# Side-chain replacements in a minibinder against a pyrin domain-containing protein

The starting design was a 67-residue, three-helix minibinder directed at a pyrin domain-containing protein from Neobatrachia, whose sequence here may represent a single domain. All structures and binding effects described below were computed rather than measured.

Target sequence: MGLTVRDALVYALENLEKMGFKKFRNKLPEIEVKPNYRRIPRGKLEDKDWGDVADLIREYYKDVYGVEVTLEVLDKINEKKVAEDLQKQLQNGNRMP

Starting binder: WRAKYFQLLMLGIKVLKGKINKADAIREKERLLREVKEAAKAEGAEEYEEEIEDLAEDVKEEIKAAN

Predicted complex (target, then binder):
Amino acid sequence: MGLTVRDALVYALENLEKMGFKKFRNKLPEIEVKPNYRRIPRGKLEDKDWGDVADLIREYYKDVYGVEVTLEVLDKINEKKVAEDLQKQLQNGNRMP
Amino acid sequence: WRAKYFQLLMLGIKVLKGKINKADAIREKERLLREVKEAAKAEGAEEYEEEIEDLAEDVKEEIKAAN
């Protein structure tokens, strides 16, 4: 069961089809981030699975900003349903077993 | 405790989006952190106390960065 922000991020990324996840990994190093943060290098994202990517997001951006970065990337790759589902999950905390 | 844990996350997002002023955010963060820790203890979830504290620090840093 998902209990934490990490679990919510992994669940969202797992719901992407293969092409969607590839788009996510390719878009993530390209987004503009706040001045106090750095972009994740593209090389760190190669061959990473959903859990690894969620961990990198949390390492670079922490939980609060990491959620916003994740939502922004999902929106930019036109995965609005996945982004909407993530937002709902975070608001309810227990709707997605 | 999990419901309150995610309320603390949602507070951080409100701060990030400029939807709450700093004074209210500080007050709510301290209230939610106290309540999450009390609920975790009451429910036998002390193993998550570090995760709860890490999220609270994250929210604190967002409040500091807000302007």
């Amino acid at each position: 069961m998902g209990l934490t922000v990490r679990d919510a991020l992994v669940y969202a990324l797992e719901n992407l089809e293969k092409m969607g996840f590839k788009k996510f990994r390719n878009k993530l190093p390209e987004i503009e981030v706040k001045p106090n943060y750095r972009r994740i290098p593209r090389g760190k994202l190669e061959d990473k699975d959903w859990g690894d990517v969620a961990d990198l997001i949390r390492e670079y951006y922490k939980d609060v900003y990491g959620v916003e970065v994740t939502l922004e990337v999902l929106d930019k790759i036109n995965e609005k349903k996945v982004a909407e589902d993530l937002q709902k999950q975070l608001q309810n905390g227990n709707r997605m077993p | 405790w999990r419901a309150k844990y995610f309320q603390l996350l949602m507070l951080g997002i409100k701060v990030l989006k400029g939807k709450i002023n700093k004074a209210d955010a500080i007050r709510e963060k301290e209230r939610l952190l106290r309540e999450v820790k009390e609920a975790a203890k009451a429910e036998g979830a002390e193993e998550y106390e570090e995760e709860i504290e890490d999220l609270a620090e994250d929210v604190k840093e967002e409040i500091k960065a807000a302007n």

The binder met the target with its first and third helices. On helix 1, Y5, F6, L9 and M10 covered a largely nonpolar surface around target L3, V5 and L90, while L16 lay against target K34, V64, Y65 and E68. On helix 3, E51 paired with target R58, D58 hydrogen-bonded to the backbone of target D63 and V64, and E62 bonded to target Y37. This design served as the first reference.

## Round 1: R2Q+E49L+D58S

Binder R2 had rested on target L3, E49 had made no lasting contact, and D58 had held the backbone of target D63 and V64. The variant's predicted affinity rose above that of the reference, which it replaced.

Q2 bonded to the backbone of target L3, S58 kept the backbone bonds of its predecessor, and binder D54 gained a salt bridge to target R58. Removing a carboxylate beside target D63 plausibly helped, although that replacement was not tested alone.

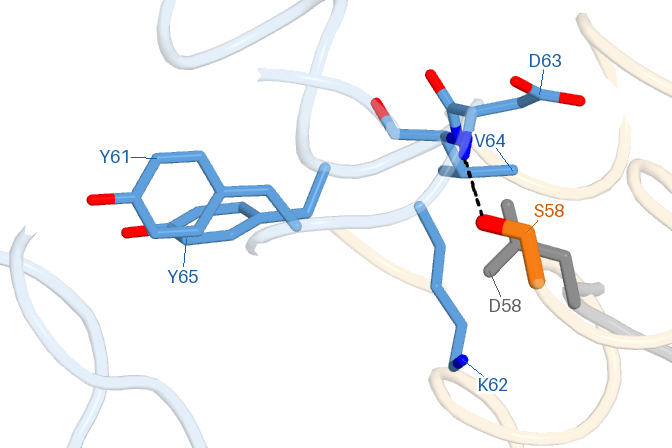
D58S beside target Y61, K62, D63, V64 and Y65, with the old side chain gray, the new one orange and target residues blue. Throughout, dashed lines are the polar contacts of just the one model drawn; the text follows the consensus of the predictions, so the two can differ.

## Round 2: L9I+G12F+E61Y

On helix 1, L9 had sat among target V5, V64 and L90, and G12 had grazed target V64. On helix 3, E61 had skirted target N36 and Y37. The computed effect on binding was strongly detrimental.

F12 reached target V64 and Y65, and Y61 bonded to target N36, but the binder shifted and its Y5 lost a bond to the backbone of target V5. A ring in place of glycine may have pushed helix 1 out of position.

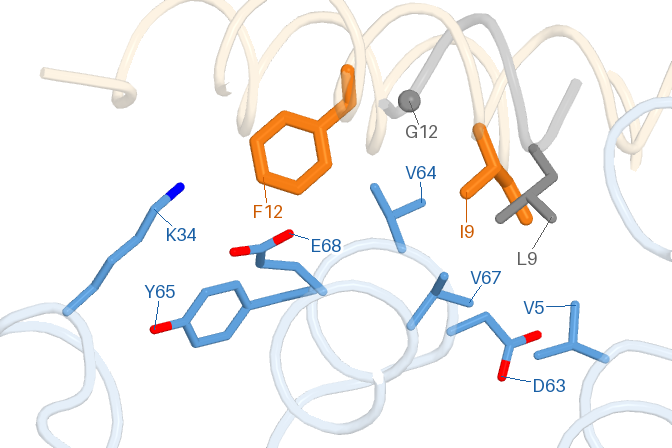
L9I and G12F near target V5, V64, Y65 and V67.

## Round 3: Q7L+K17Y+L55Y

Binder Q7 had brushed target N94, K17 had formed a salt bridge with target E68, and L55 had met target D63 through close packing and a backbone hydrogen bond. Owing to these replacements, the predicted interaction was severely undermined.

No reliable binding geometry emerged. Loss of the ion pair and crowding at binder position 55 were possible causes.

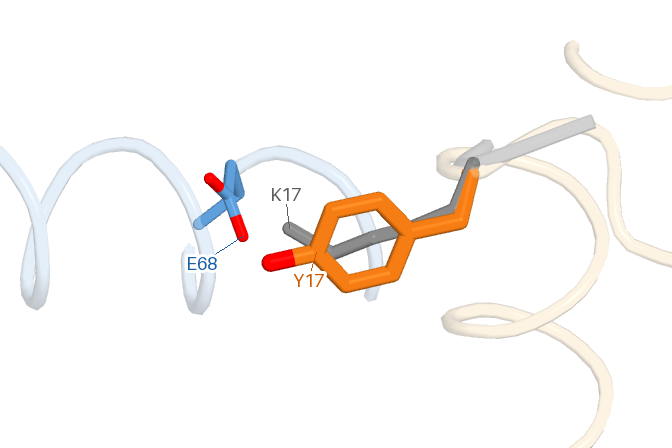
K17Y beside target E68, with the variant laid onto the earlier design's pose.

## Round 4: Q7D+I13D+L16M

Along helix 1, Q7 had lightly met target N94, I13 had bordered target V64 and V67, and L16 had occupied the patch around target Y65. When these replacements were applied, modelled binding went down sharply.

The variant could not be placed with confidence. Setting aspartate beside two valines may have been costly, since carboxylates give up their water reluctantly.

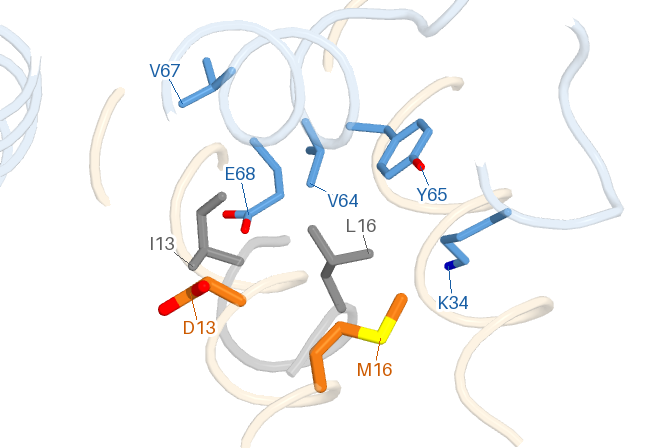
L16M and I13D, laid onto the earlier pose, near target K34, V64, Y65, V67 and E68.

## Round 5: K14Q+K17R+K19E

Of these three binder lysines, only K17 had a steady partner, target E68. With the binder so modified, its predicted affinity held about steady, and the reference was retained.

R17 preserved the salt bridge, while Q14 and the loop residue E19 remained unengaged. Either long, positively charged side chain appeared to suit target E68.

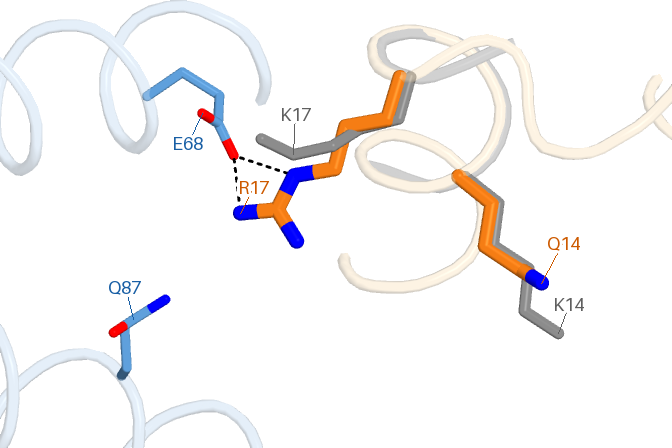
K17R and K14Q with target E68 and Q87.

## Round 6: Y48M+L55K+V59W

On helix 3, Y48 had leaned on target T4, L55 had lain against target D63, and V59 had just reached target V64. The takeaway from the prediction was that binding deteriorated greatly.

K55 and W59 both engaged target D63, but K55 also approached the like charge of target R58. The pose moved, and binder Q2, A3 and Y5 lost contacts. The new salt bridge and hydrogen bond apparently could not repay that disturbance.

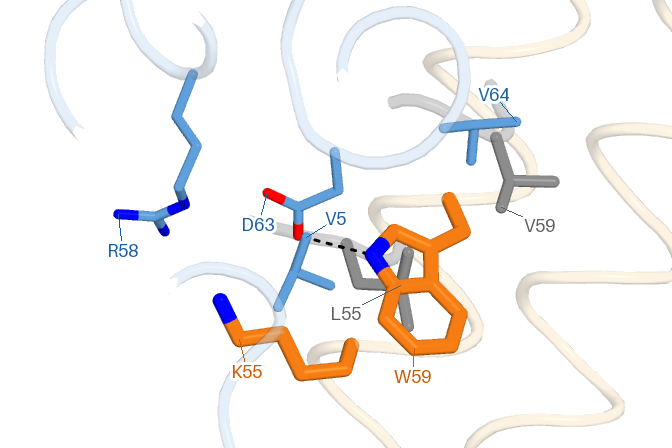
V59W and L55K near target V5, R58, D63 and V64.

## Round 7: F6K+Q7N+L9V

Binder F6 had spanned target L3, T4, L90, G93 and N94, with Q7 at the edge of that patch and L9 against target V5, V64 and L90. The variant's expected affinity stayed roughly level with the reference, which was kept.

K6 bonded to the backbone of target Q89 and still touched target L90. N7 bonded to target N92, while V9 made only faint contacts. New polar bonds may have offset the lost packing.

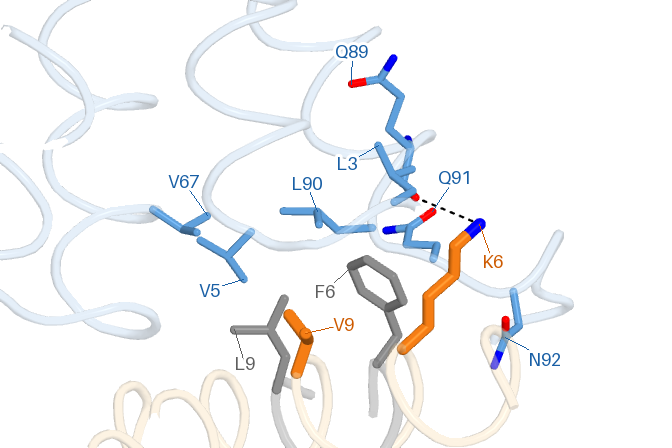
F6K and L9V among target L3, V5, Q89, L90 and N92.

## Round 8: Q2R+E61G+A65V

Binder Q2 had bonded to the backbone of target L3, while E61 and A65 had skimmed the loop around target N36. The predicted effect on binding was essentially neutral, and nothing was carried forward.

R2 again rested on target L3, G61 had no steady partner, and V65 remained peripheral. This suggested that the glutamine's hydrogen bond was dispensable.

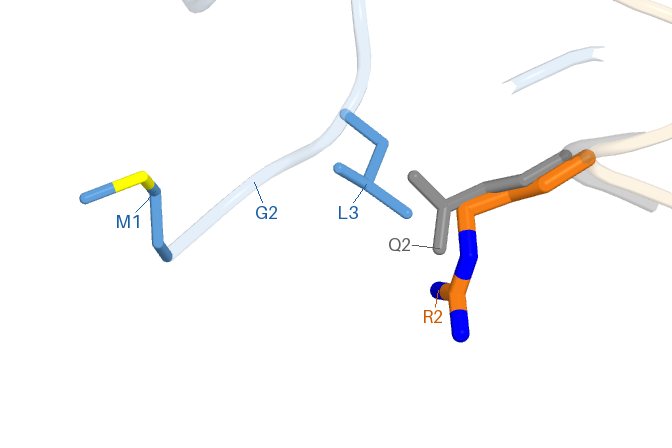
Q2R beside target M1, G2 and L3.

## Round 9: M10V+G12F+E51Q

Binder M10 had touched target N94, and G12 had lain near target V64. E51 had contacted target T4 and R58, close to the like-charged target D63. As a result of these replacements, the modelled interaction was greatly weakened.

No dependable pose was available to explain the loss. G12F had now appeared in two poor variants, consistent with limited room at that position.

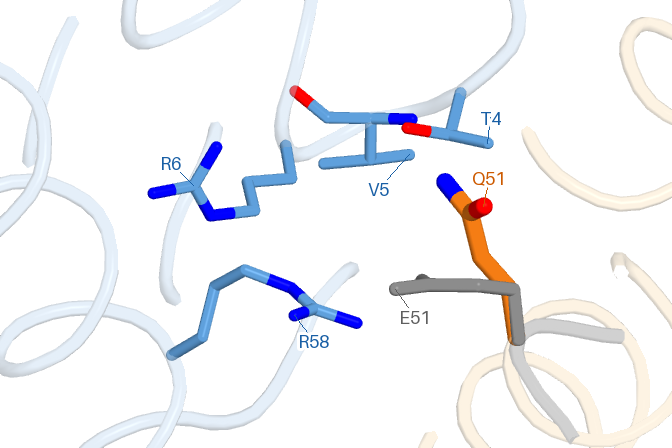
E51Q, laid onto the earlier pose, near target T4, V5, R6 and R58.

## Round 10: L9I+L16M+L55F

Three binder leucines were exchanged: L9 facing target V5, V64 and L90, L16 at the target Y65 patch, and L55 beside target D63. With these replacements applied, predicted binding fell steeply.

The binder's placement was uncertain. All three new residues were hydrophobic, so shape probably mattered at one or more of these sites.

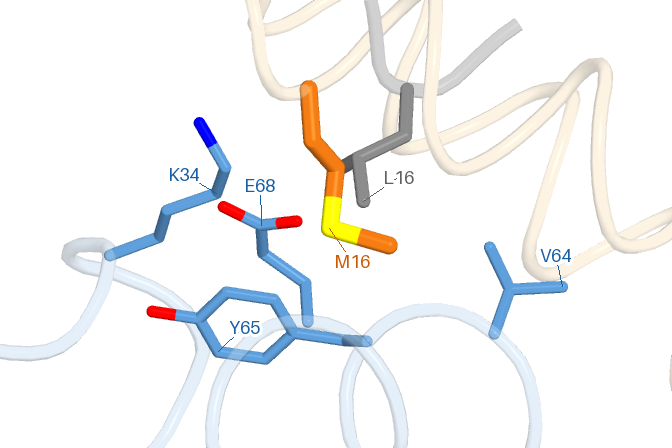
L16M with target K34, V64, Y65 and E68.

## Round 11: Q2Y+Y5N+K17H

Binder Q2 had bonded to target L3, Y5 had covered target T4 and V5 while bonding to the latter's backbone, and K17 had paired with target E68. Through these replacements, the binder's computed affinity fell a long way.

Y2 lay on target M1 and L3, but N5 only grazed target L3, and H17 offered target E68 a hydrogen bond instead of a salt bridge. Asparagine was probably too short to do the tyrosine's work.

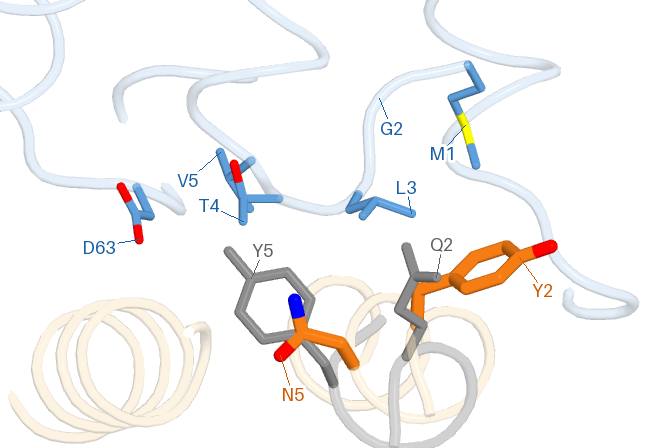
Q2Y and Y5N near target M1, L3, T4 and V5.

## Round 12: A3M+L33F+E51S

Binder A3 had touched target M96, and L33 on helix 2 had no target partner. E51 had bridged to target R58 while lying near target D63. The lesson here was that predicted binding improved, and this variant became the reference.

M3 kept contact with target M96, F33 stayed outside the interface, and binder M10 gained target L90. S51 gave up the salt bridge but also removed a likely repulsion from target D63. That relief, or the larger side chain at binder position 3, may have accounted for the gain.

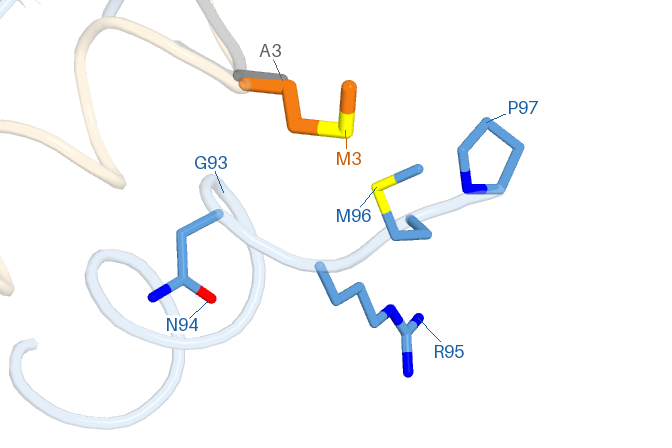
A3M beside target G93, N94, R95, M96 and P97.

## Round 13: F6Y+I13L+E62Q

Binder F6 had nestled against target L3, L90, G93 and N94, I13 had brushed target V64, and E62 had engaged target K34, Y37 and V64. The variant's predicted affinity sank below the reference.

Y6 gained a backbone bond to target L3 but lost target N94, and L13 stayed marginal. Q62 kept the glutamate's contacts except the salt bridge to target K34, making the missing charge a plausible cause.

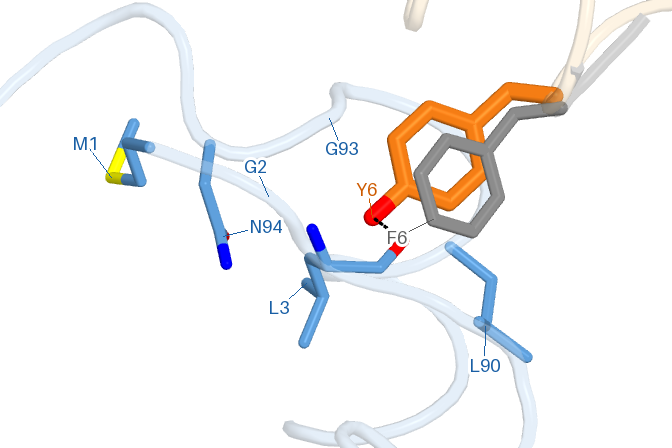
F6Y among target L3, L90, G93 and N94.

## Round 14: Y5N+K17R+S51A

Binder Y5 had held target T4 and V5, K17 had paired with target E68, and S51 had lightly met target T4 and D63. The modelled effect on binding was detrimental.

R17 and A51 reproduced the earlier contacts, whereas N5 again lost those of the tyrosine. Because K17R had been tolerated in round 5, Y5N was the likeliest cause.

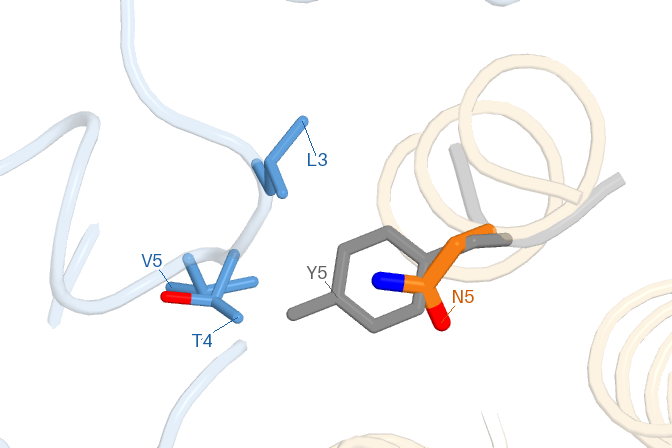
Y5N beside target L3, T4 and V5.

## Round 15: Y48W+L55I+E62H

Along helix 3, Y48 had covered target L3 and T4, the L55 backbone had bonded to target D63, and E62 had linked target K34 and Y37. Because of these replacements, the computed interaction was badly undermined.

W48 found no steady partner, I55 lost the backbone bond, and H62 retained only target V64. The bridge from binder D54 to target R58 also disappeared, suggesting that the helix had loosened along its length.

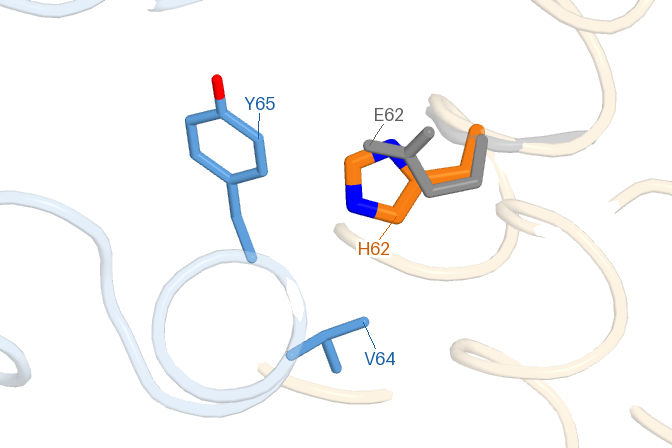
E62H near target V64 and Y65, with the old binder laid onto the new pose.

## Round 16: Q2W+I13F+K17H

In this reference, binder Q2 had rested on target L3, I13 had bordered target V64, and K17 had bridged to target E68. Once the replacements were made, expected binding went down.

W2 spread over target M1 through T4, and F13 met target V64 and V67. However, binder Y5, L9 and M10 each lost packing, and H17 formed no salt bridge. The added rings may have won their contacts at the expense of more useful ones.

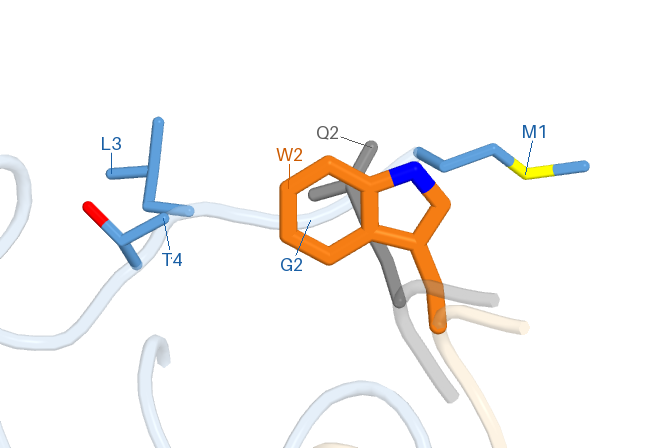
Q2W with target M1, G2, L3 and T4.

## Round 17: M10D+L16D+S58L

Binder M10 had contacted target L90, Q91 and N94, L16 had met target K34, Y65 and E68, and S58 had bonded to the backbone of target D63 and V64. Modified in this way, the binder showed a large fall in predicted affinity.

D10 lost most of the methionine's packing, and L58 lacked the serine's hydrogen bonds. D16 paired with target K34 but sat near target E68, whose bridge to binder K17 was lost. Each site had plausibly received the opposite of the polarity it needed.

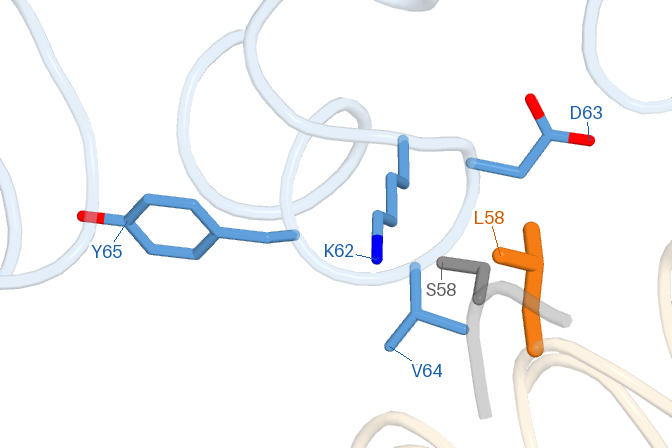
S58L beside target K62, D63, V64 and Y65.

## Round 18: W1D+Q2G+F6L

At the binder's amino terminus, W1 had grazed target L3 and Q2 had rested on it, while F6 had reached target L3, L90, G93 and N94. The upshot was that predicted binding improved, and the variant became the reference.

D1 and G2 made little contact, and L6 settled against target L90, N92 and G93. Target M1 now lay against binder Y5, Y48 and I52. The smaller side chains may together have made room for that methionine.

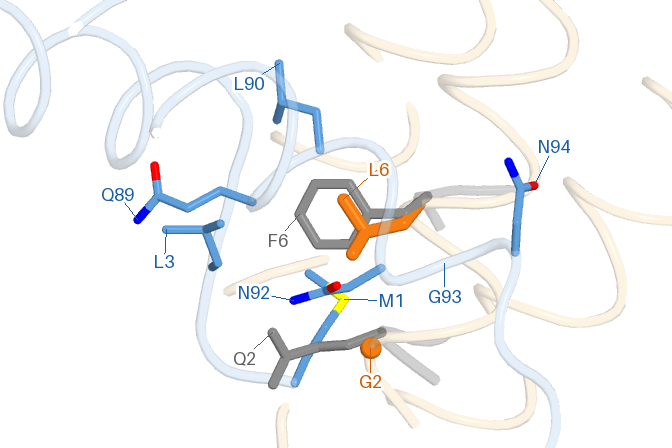
F6L and Q2G near target M1, L3, L90, N92 and G93.

## The resulting design

The round 18 variant was the best overall, with a confidently modelled interface and predicted binding far better than at the start. It combined the replacements of rounds 1, 12 and 18, amounting to W1D+R2G+A3M+F6L+L33F+E49L+E51S+D58S.

Final binder: DGMKYLQLLMLGIKVLKGKINKADAIREKERLFREVKEAAKAEGAEEYLESIEDLAESVKEEIKAAN

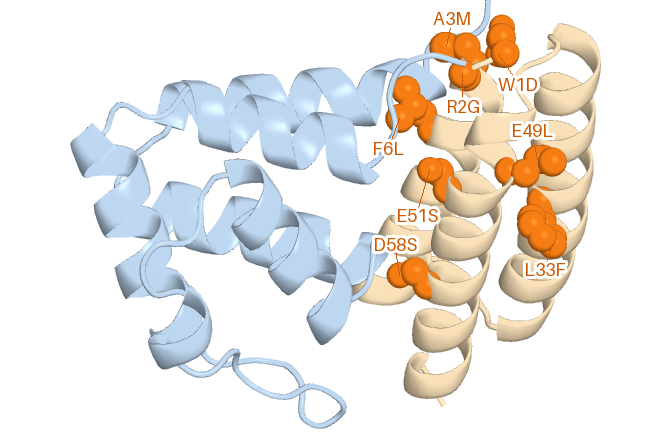
The whole final complex, with the target pale blue, the binder pale orange and side chains that differ from the start as orange spheres.

## What the target asked of a binder

Because replacements always came in groups, preferences at single positions remained inferences. On binder helix 1, the predictions favored tyrosine at 5, which both packed against the target and bonded to the backbone of its V5. Leucines at 6, 9 and 16 suited the nonpolar surfaces around target L90, V5 and V64, although positions 6 and 9 tolerated one joint change. Small residues at 1 and 2 and methionine at 3 accompanied gains, and position 17 was best served by lysine or arginine facing target E68.

On binder helix 3, the predictions favored tyrosine at 48, leucine at 55, and small, neutral serines at 51 and 58 near target D63, with S58 bonding to the target backbone. Acidic residues at 54 and 62 complemented target R58 and K34.

The predictions disfavored variants with a ring at binder position 12, aspartate at 10, 13 or 16, a short side chain at 5, no charge at 62, or any tested substitute for L55. Added bulk often brought new contacts, but these seldom compensated for disturbing the backbone hydrogen bonds and salt bridges already in place.